# Side-chain replacements in a minibinder against a RapZ C-terminal domain-containing protein

The target is a RapZ C-terminal domain-containing protein from Actinomycetes.

Target sequence, possibly a single domain: MSRLIEVSSFGFGHDPAPAAHDVRDLRPFRDPHLSPEFRHMTAKDLKVRRTVMATPGVVNLVVSVLASVDAYLDAEYEGPVRIAVGCTGGRHRAPTVAIALHAVMSGFVDTARDMHPSLGALGVSYLGRGLSVSLSHRDIDKPVIQR

Starting binder sequence: DDDDDDEAALDAFHRVGEAYLNNDDDDDADAKLDELERIAQSLSANPFLARILVLQLAVTAKRDGAIARRHLEAFKDFLEEDAAERRRRRRRRR

Predicted starting complex, target first:
């Protein structure tokens, strides 16, 4: 029976963080929304996802979340492992990292590699692990938050 | 030149990686992993990630040898791309 991992993204500017075992704050990382090119786009666009994943520190954050998931999988708790990642608007950084986590842990190697080559390599190590990963984006379609 | 040095390092990485996967239970396994890490860190702009990928290779090898060989190939591809990017940055600064 496969273990379930639930990955969600959200915007701190909309509503409080959802309940999860691990909640990550991505606001310290550079916001692509500050660039005119990306202002009208979301993480649905691969170009946005590549830009976020190229941001210094973001791949290391992804690795740290993967380690956190393994810790919960090793625990006595046998229910779904819940991971939530948040940024201000929930449109660029948080959904990108959630998509990356989902692709890596699902073994969707090509999807992961398209965002960053290291994610492709990470994703191969998840082949055959039998994890079931769900993905949701709470705020990706909501309006841009005024700052 | 830098291209030839990186290519030689990538070839060595692949050979040591294949040797590791063929004999991961022998006394030399830790030495092979140490060598893989050394080579990977010489090629990568992200030495932390290189170390993590070596550890993942070792864990994966204990679970499934065919998947571990795919991991080695993907790991080499990442190192090759990362090394090429570093060479491009160095050439622009010269």
């Amino acid at each position: 029976m496969s273990r379930l991992i639930e990955v969600s993204s959200f915007g701190f500017g909309h509503d409080p963080a959802p309940a999860a075992h691990d909640v990550r704050d991505l606001r310290p990382f550079r916001d692509p929304h500050l660039s005119p090119e990306f202002r009208h786009m979301t993480a649905k666009d691969l170009k946005v996802r590549r830009t976020v994943m190229a941001t210094p520190g973001v791949v290391n954050l992804v690795v740290s979340v993967l380690a956190s998931v393994d810790a919960y999988l090793d625990a006595e708790y046998e229910g779904p492992v819940r991971i939530a990642v948040g940024c201000t608007g929930g449109r660029h950084r948080a959904p990108t990292v959630a998509i990356a986590l989902h692709a890596v842990m699902s073994g969707f190697v090509d999807t992961a590699r398209d965002m960053h080559p290291s994610l492709g390599a990470l994703g191969v190590s998840y082949l055959g692990r039998g994890l079931s990963v769900s993905l949701s984006h709470r705020d990706i379609d909501k309006p841009v938050i005024q700052r | 030149d830098d291209d030839d040095d990186d290519e030689a390092a990538l070839d060595a990485f692949h050979r040591v990686g294949e040797a590791y996967l063929n004999n991961d239970d022998d006394d030399d396994a830790d030495a092979k992993l140490d060598e893989l890490e050394r080579i990977a860190q010489s090629l990568s702009a992200n030495p932390f990630l290189a170390r993590i990928l070596v550890l993942q290779l070792a864990v994966t090898a204990k679970r499934d040898g065919a998947i571990a060989r795919r991991h080695l190939e993907a790991f080499k591809d990442f190192l090759e791309e990362d090394a090429a990017e570093r060479r491009r940055r160095r050439r622009r600064r010269r």

All structures and effects on binding are computational predictions, not measurements.

## 1. L53->G

With L53->G, the binder is predicted to be looser than the running best, here the starting sequence. Binder L53, in helix 3, rests against target A121 and L122, whereas the glycine design has no reliable bound model. Glycine probably costs both hydrophobic contact and helix stability.

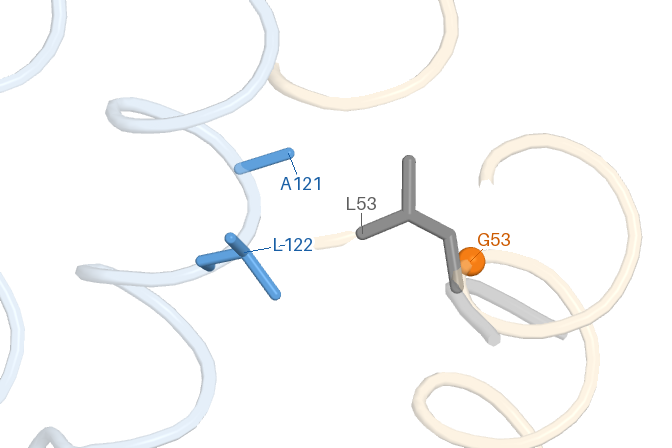
L53->G beside target A121 and L122, with the old side chain gray, the new one orange and target residues blue. Only one of the repeated predictions is pictured each time, with dashes for its possible hydrogen bonds; the description keeps to bonds found in a majority of the models.

## 2. R63->V, I67->N and A74->D

Together, R63->V, I67->N and A74->D are predicted to strongly disfavor complex formation. Binder R63, in helix 3, hydrogen-bonds to the backbone of target S125 and L127 and lies against R129. In helix 4, binder I67 and A74 meet target L127 and A121, respectively. The new design cannot be placed with confidence. Lost hydrogen bonds and polar groups facing nonpolar surface could both contribute.

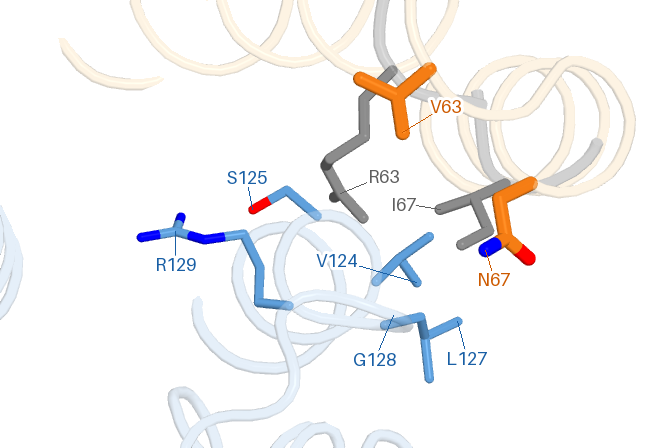
R63->V and I67->N with target V124, S125, L127, G128 and R129.

## 3. N46->L

Versus the running best, N46->L is predicted to bind worse. Binder N46, a loop residue, hydrogen-bonds to target N60. A leucine side chain cannot form that bond, which may explain the decline, although the new binding geometry is uncertain.

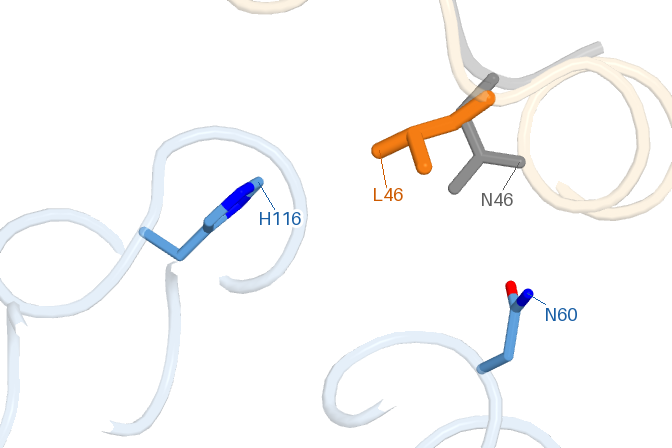
N46->L with target N60 and H116.

## 4. I52->T

With I52->T, the binder is predicted to be tighter than the running best. Both side chains touch target V63 from binder helix 3. Threonine keeps the branched shape of isoleucine while being smaller and more polar, but the contacts do not explain the gain. The replacement is carried forward.

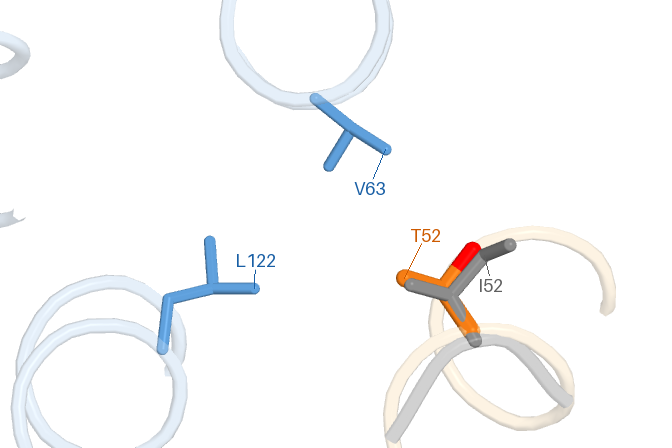
I52->T with target V63 and L122.

## 5. I67->N

I67->N is expected to strongly disfavor complex formation. In the running best, binder I67 spans target V124 and L127, while asparagine reaches only L127. Binder R63 also loses its hydrogen bond to target L127 and sits near the like charge of target R129. Binder H71 trades contact with target S125 for a hydrogen bond to the A121 backbone. A polar amide appears poorly suited to this hydrophobic patch.

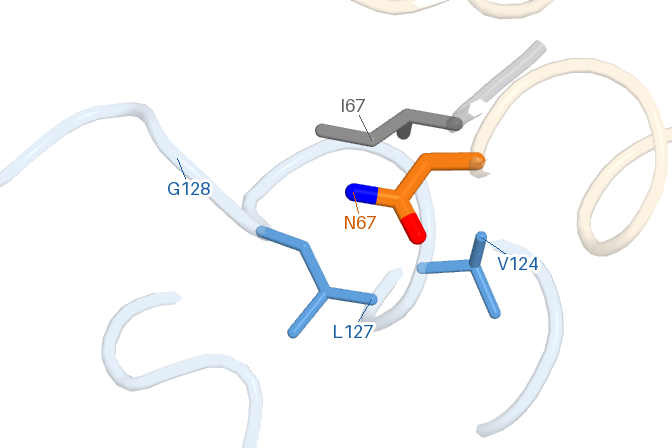
I67->N with target V124, L127 and G128.

## 6. D77->E

Versus the running best, D77->E is predicted to bind about equally well. Binder D77, in helix 4, has no stable target contact, and the longer glutamate only grazes target R113. The opposite charges probably meet too marginally to matter, and the replacement is not kept.

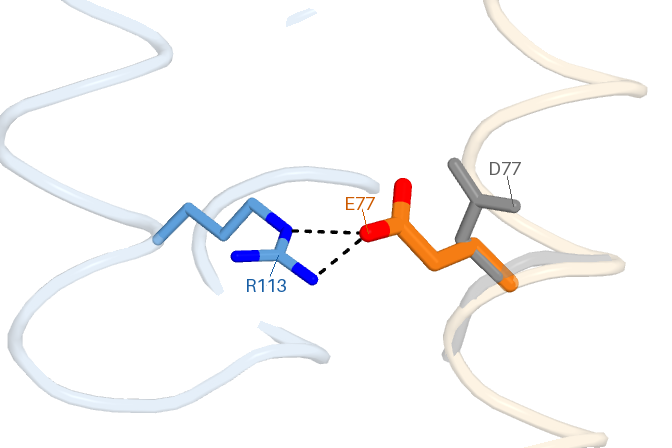
D77->E with target R113.

## 7. L53->I, R70->K and F78->L

With L53->I, R70->K and F78->L, the binder is predicted to be far looser than the running best. Beforehand, binder L53 contacts target A121 and L122. In helix 4, binder R70 lies along target V124 and L127, and binder F78 covers target P117 and S118. No dependable complex emerges afterward. Each replacement preserves hydrophobicity or charge, suggesting that shape matters at one or more of these positions.

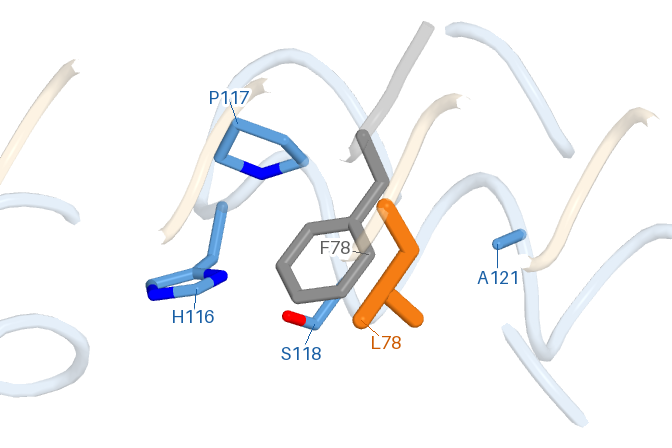
F78->L with target H116, P117, S118 and A121.

## 8. T52->V, Q56->E and F78->Y

The combination of T52->V, Q56->E and F78->Y is computed to strongly disfavor complex formation. Binder Q56, in helix 3, contacts target L122 and hydrogen-bonds to target S125, while binder T52 and F78 meet target V63 and the P117/S118 pair, respectively. The new contacts are uncertain. Glutamate might bury an unpaired charge, but its effect cannot be separated from the hydroxyl lost at binder position 52 or the one added at 78.

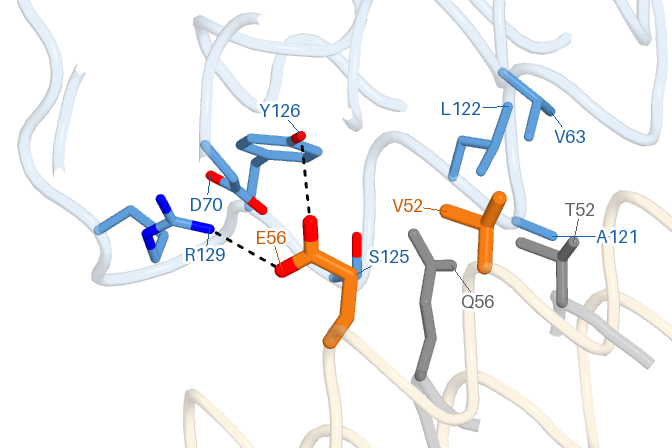
Q56->E and T52->V with target residues including V63, L122 and S125.

## 9. F78->D

Versus the running best, F78->D is predicted to bind far worse. The ring of binder F78 sits on target P117 and S118, and the aspartate design finds no convincing bound arrangement. Aromatic rings pair well with proline, so a short carboxylate probably sacrifices that contact while being costly to remove from water.

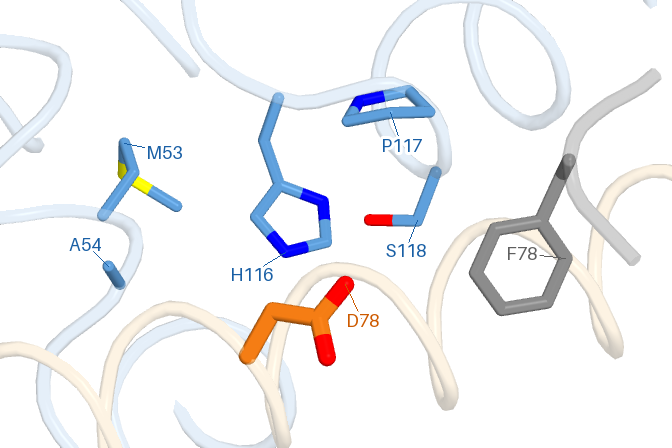
F78->D, superimposed on the earlier design's pose, with target M53, A54, H116, P117 and S118.

## 10. Q56->W

With Q56->W, the binder is expected to be much looser than the running best. Binder Q56 fits against target L122 and S125 and hydrogen-bonds to the latter. The tryptophan design has no reliable placement. Its rigid indole may be too bulky here and unable to reproduce the bond.

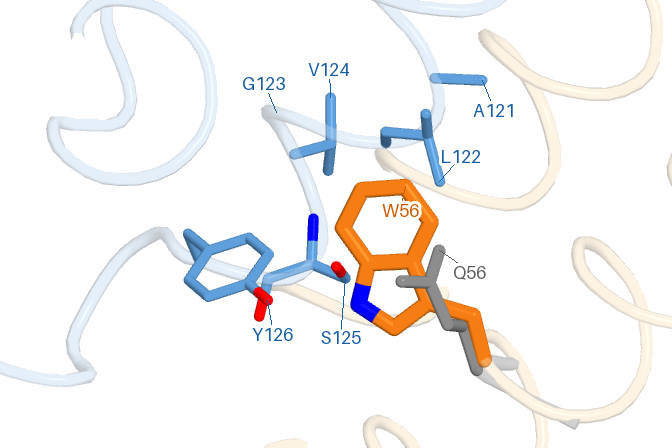
Q56->W, superimposed on the earlier design's pose, with target A121 through Y126.

## 11. T60->A

T60->A is predicted to disfavor complex formation. Binder T60, in helix 3, only brushes target S125, and alanine makes no lasting contact. Elsewhere, binder T52 leaves target V63, and binder H71 exchanges its contact with target S125 for a hydrogen bond to the A121 backbone. The threonine may therefore help position other interface residues.

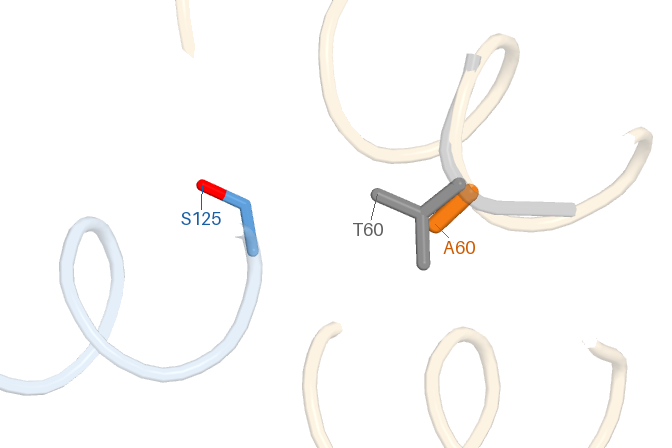
T60->A with target S125.

## 12. R63->V

Versus the running best, R63->V is modelled as binding worse. Valine touches target G128 but gives up the arginine's hydrogen bonds to the backbone of target S125 and L127. Binder L49, A74 and E81 also lose contact with target V59, A121 and P117, respectively. A small nonpolar contact seems a poor substitute for this polar anchor.

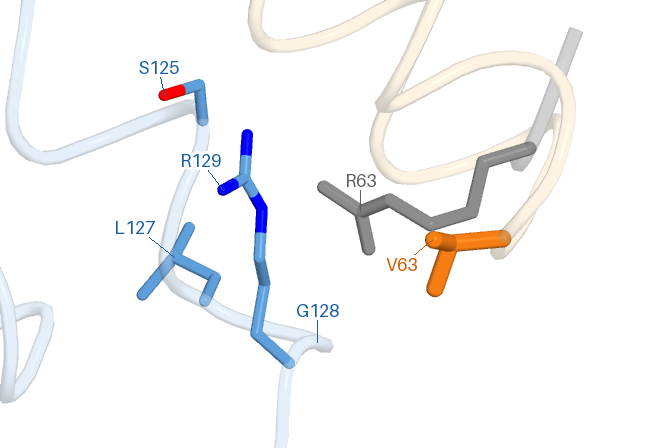
R63->V with target S125, L127, G128 and R129.

## 13. I67->L

With I67->L, the binder is predicted to be far looser than the running best. Like asparagine, leucine retains target L127 but loses V124. Binder F48 also separates from target N60. Because leucine is similarly hydrophobic, the site appears to depend on the branching of isoleucine.

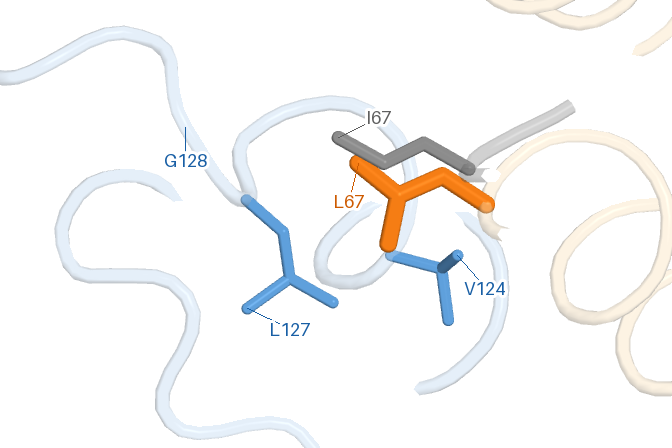
I67->L with target V124, L127 and G128.

## 14. R63->K

R63->K is expected to strongly disfavor complex formation. Lysine preserves the positive charge, yet yields no well-defined complex. The backbone of target S125 and L127 probably needs the arginine's guanidinium group, whose spread of hydrogen-bond donors neither lysine nor valine supplies.

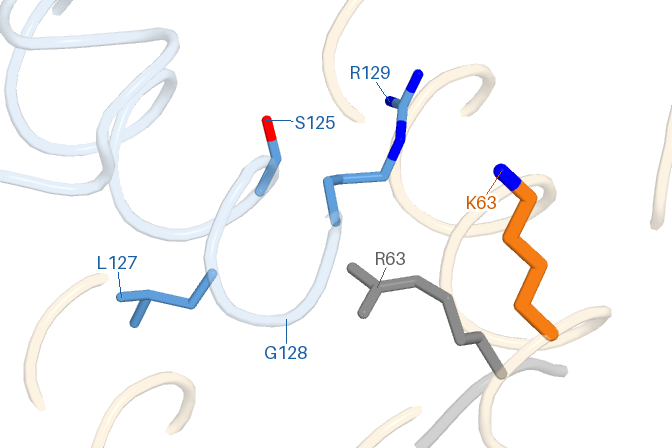
R63->K with target S125, L127, G128 and R129.

## 15. N46->K

Versus the running best, N46->K is predicted to bind worse. Lysine loses the hydrogen bond to target N60 without finding another steady partner, and binder F48 also loses contact with that residue. Together with the leucine design, this suggests that the binder loop benefits from a short amide.

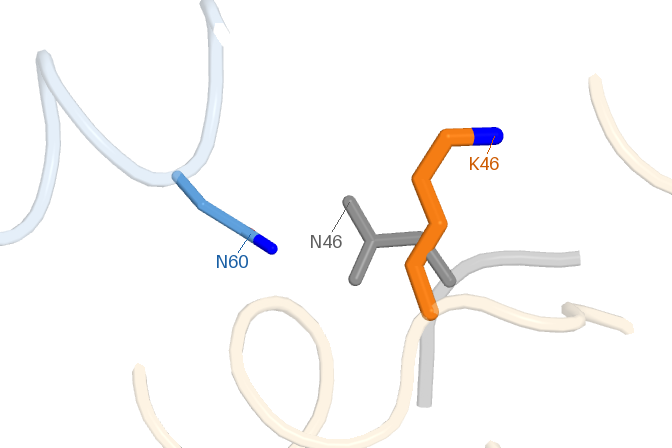
N46->K with target N60.

## 16. H71->F

With H71->F, the binder is predicted to be tighter than the running best. Binder H71, in helix 4, contacts target V124 and S125, whereas phenylalanine lies over target A121 and S125. Binder L53 no longer touches target A121. A more hydrophobic ring may better cover these small residues on the target helix. The replacement is carried forward alongside I52->T.

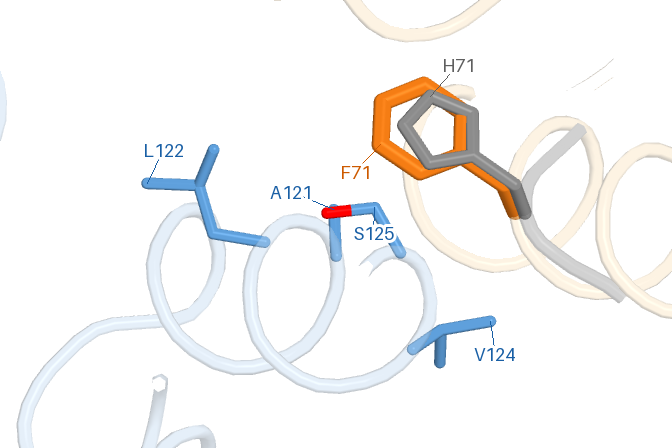
H71->F with target A121, L122, V124 and S125.

## 17. L36->M, A74->H and F78->Y

Together, L36->M, A74->H and F78->Y are predicted to favor complex formation. Binder position 36, in helix 2, makes no persistent target contact before or after. Binder H74 extends the alanine's contact with target A121 to G120 and V124, and binder Y78 keeps the phenylalanine's contacts with target H116, P117 and S118. The histidine's wider coverage is a plausible contributor, but no design isolates any of these replacements. All three are kept.

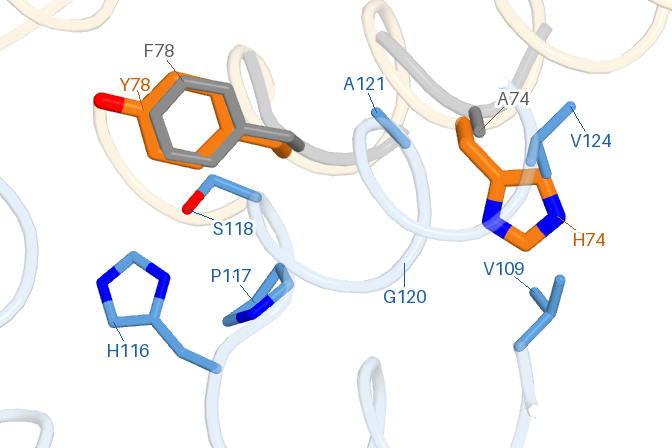
F78->Y and A74->H with target residues including H116, P117, G120, A121 and V124.

## Final design and target preferences

Design 17 is the overall best. It carries L36->M, I52->T, H71->F, A74->H and F78->Y, has a confidently modelled interface, and is predicted to bind far better than the starting binder.

Final binder sequence: DDDDDDEAALDAFHRVGEAYLNNDDDDDADAKLDEMERIAQSLSANPFLARTLVLQLAVTAKRDGAIARRFLEHFKDYLEEDAAERRRRRRRRR

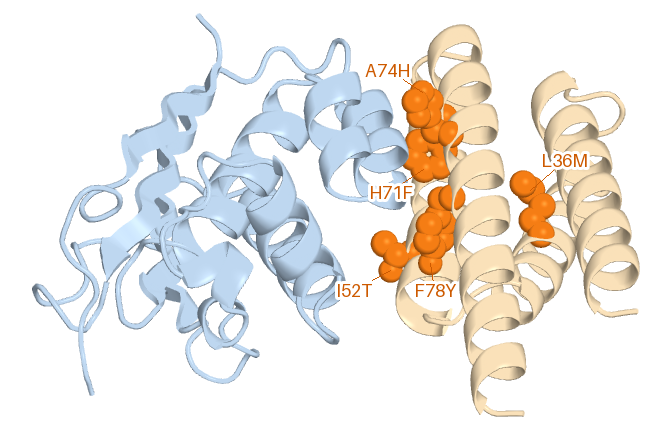
The final complex, with the target pale blue, the binder pale orange and side chains that differ from the start as orange spheres.

The predictions favor a binder whose helices 3 and 4 closely cover target H116 through R129. The preferred nonpolar contacts come from binder L53 against target L122, binder I67 across target V124 and L127, binder F71 over target A121 and S125, and an aromatic ring at binder position 78 on target P117. Binder H74 and Y78 are supported only in combination with each other and M36.

The favored polar anchors are binder R63, bonded to the backbone of target S125 and L127, and binder N46, bonded to target N60. Binder Q56 and T60 are best retained near target S125, and threonine is preferred to isoleucine at binder position 52, although its contact with target V63 is absent from the final model.

On the binder, the predictions argue against glycine at 53, tryptophan at 56, alanine at 60, aspartate at 78, and replacing either anchor. Even the conservative I67->L and R63->K carry large predicted penalties, so matching hydrophobicity or charge appears insufficient without matching shape and hydrogen-bond geometry.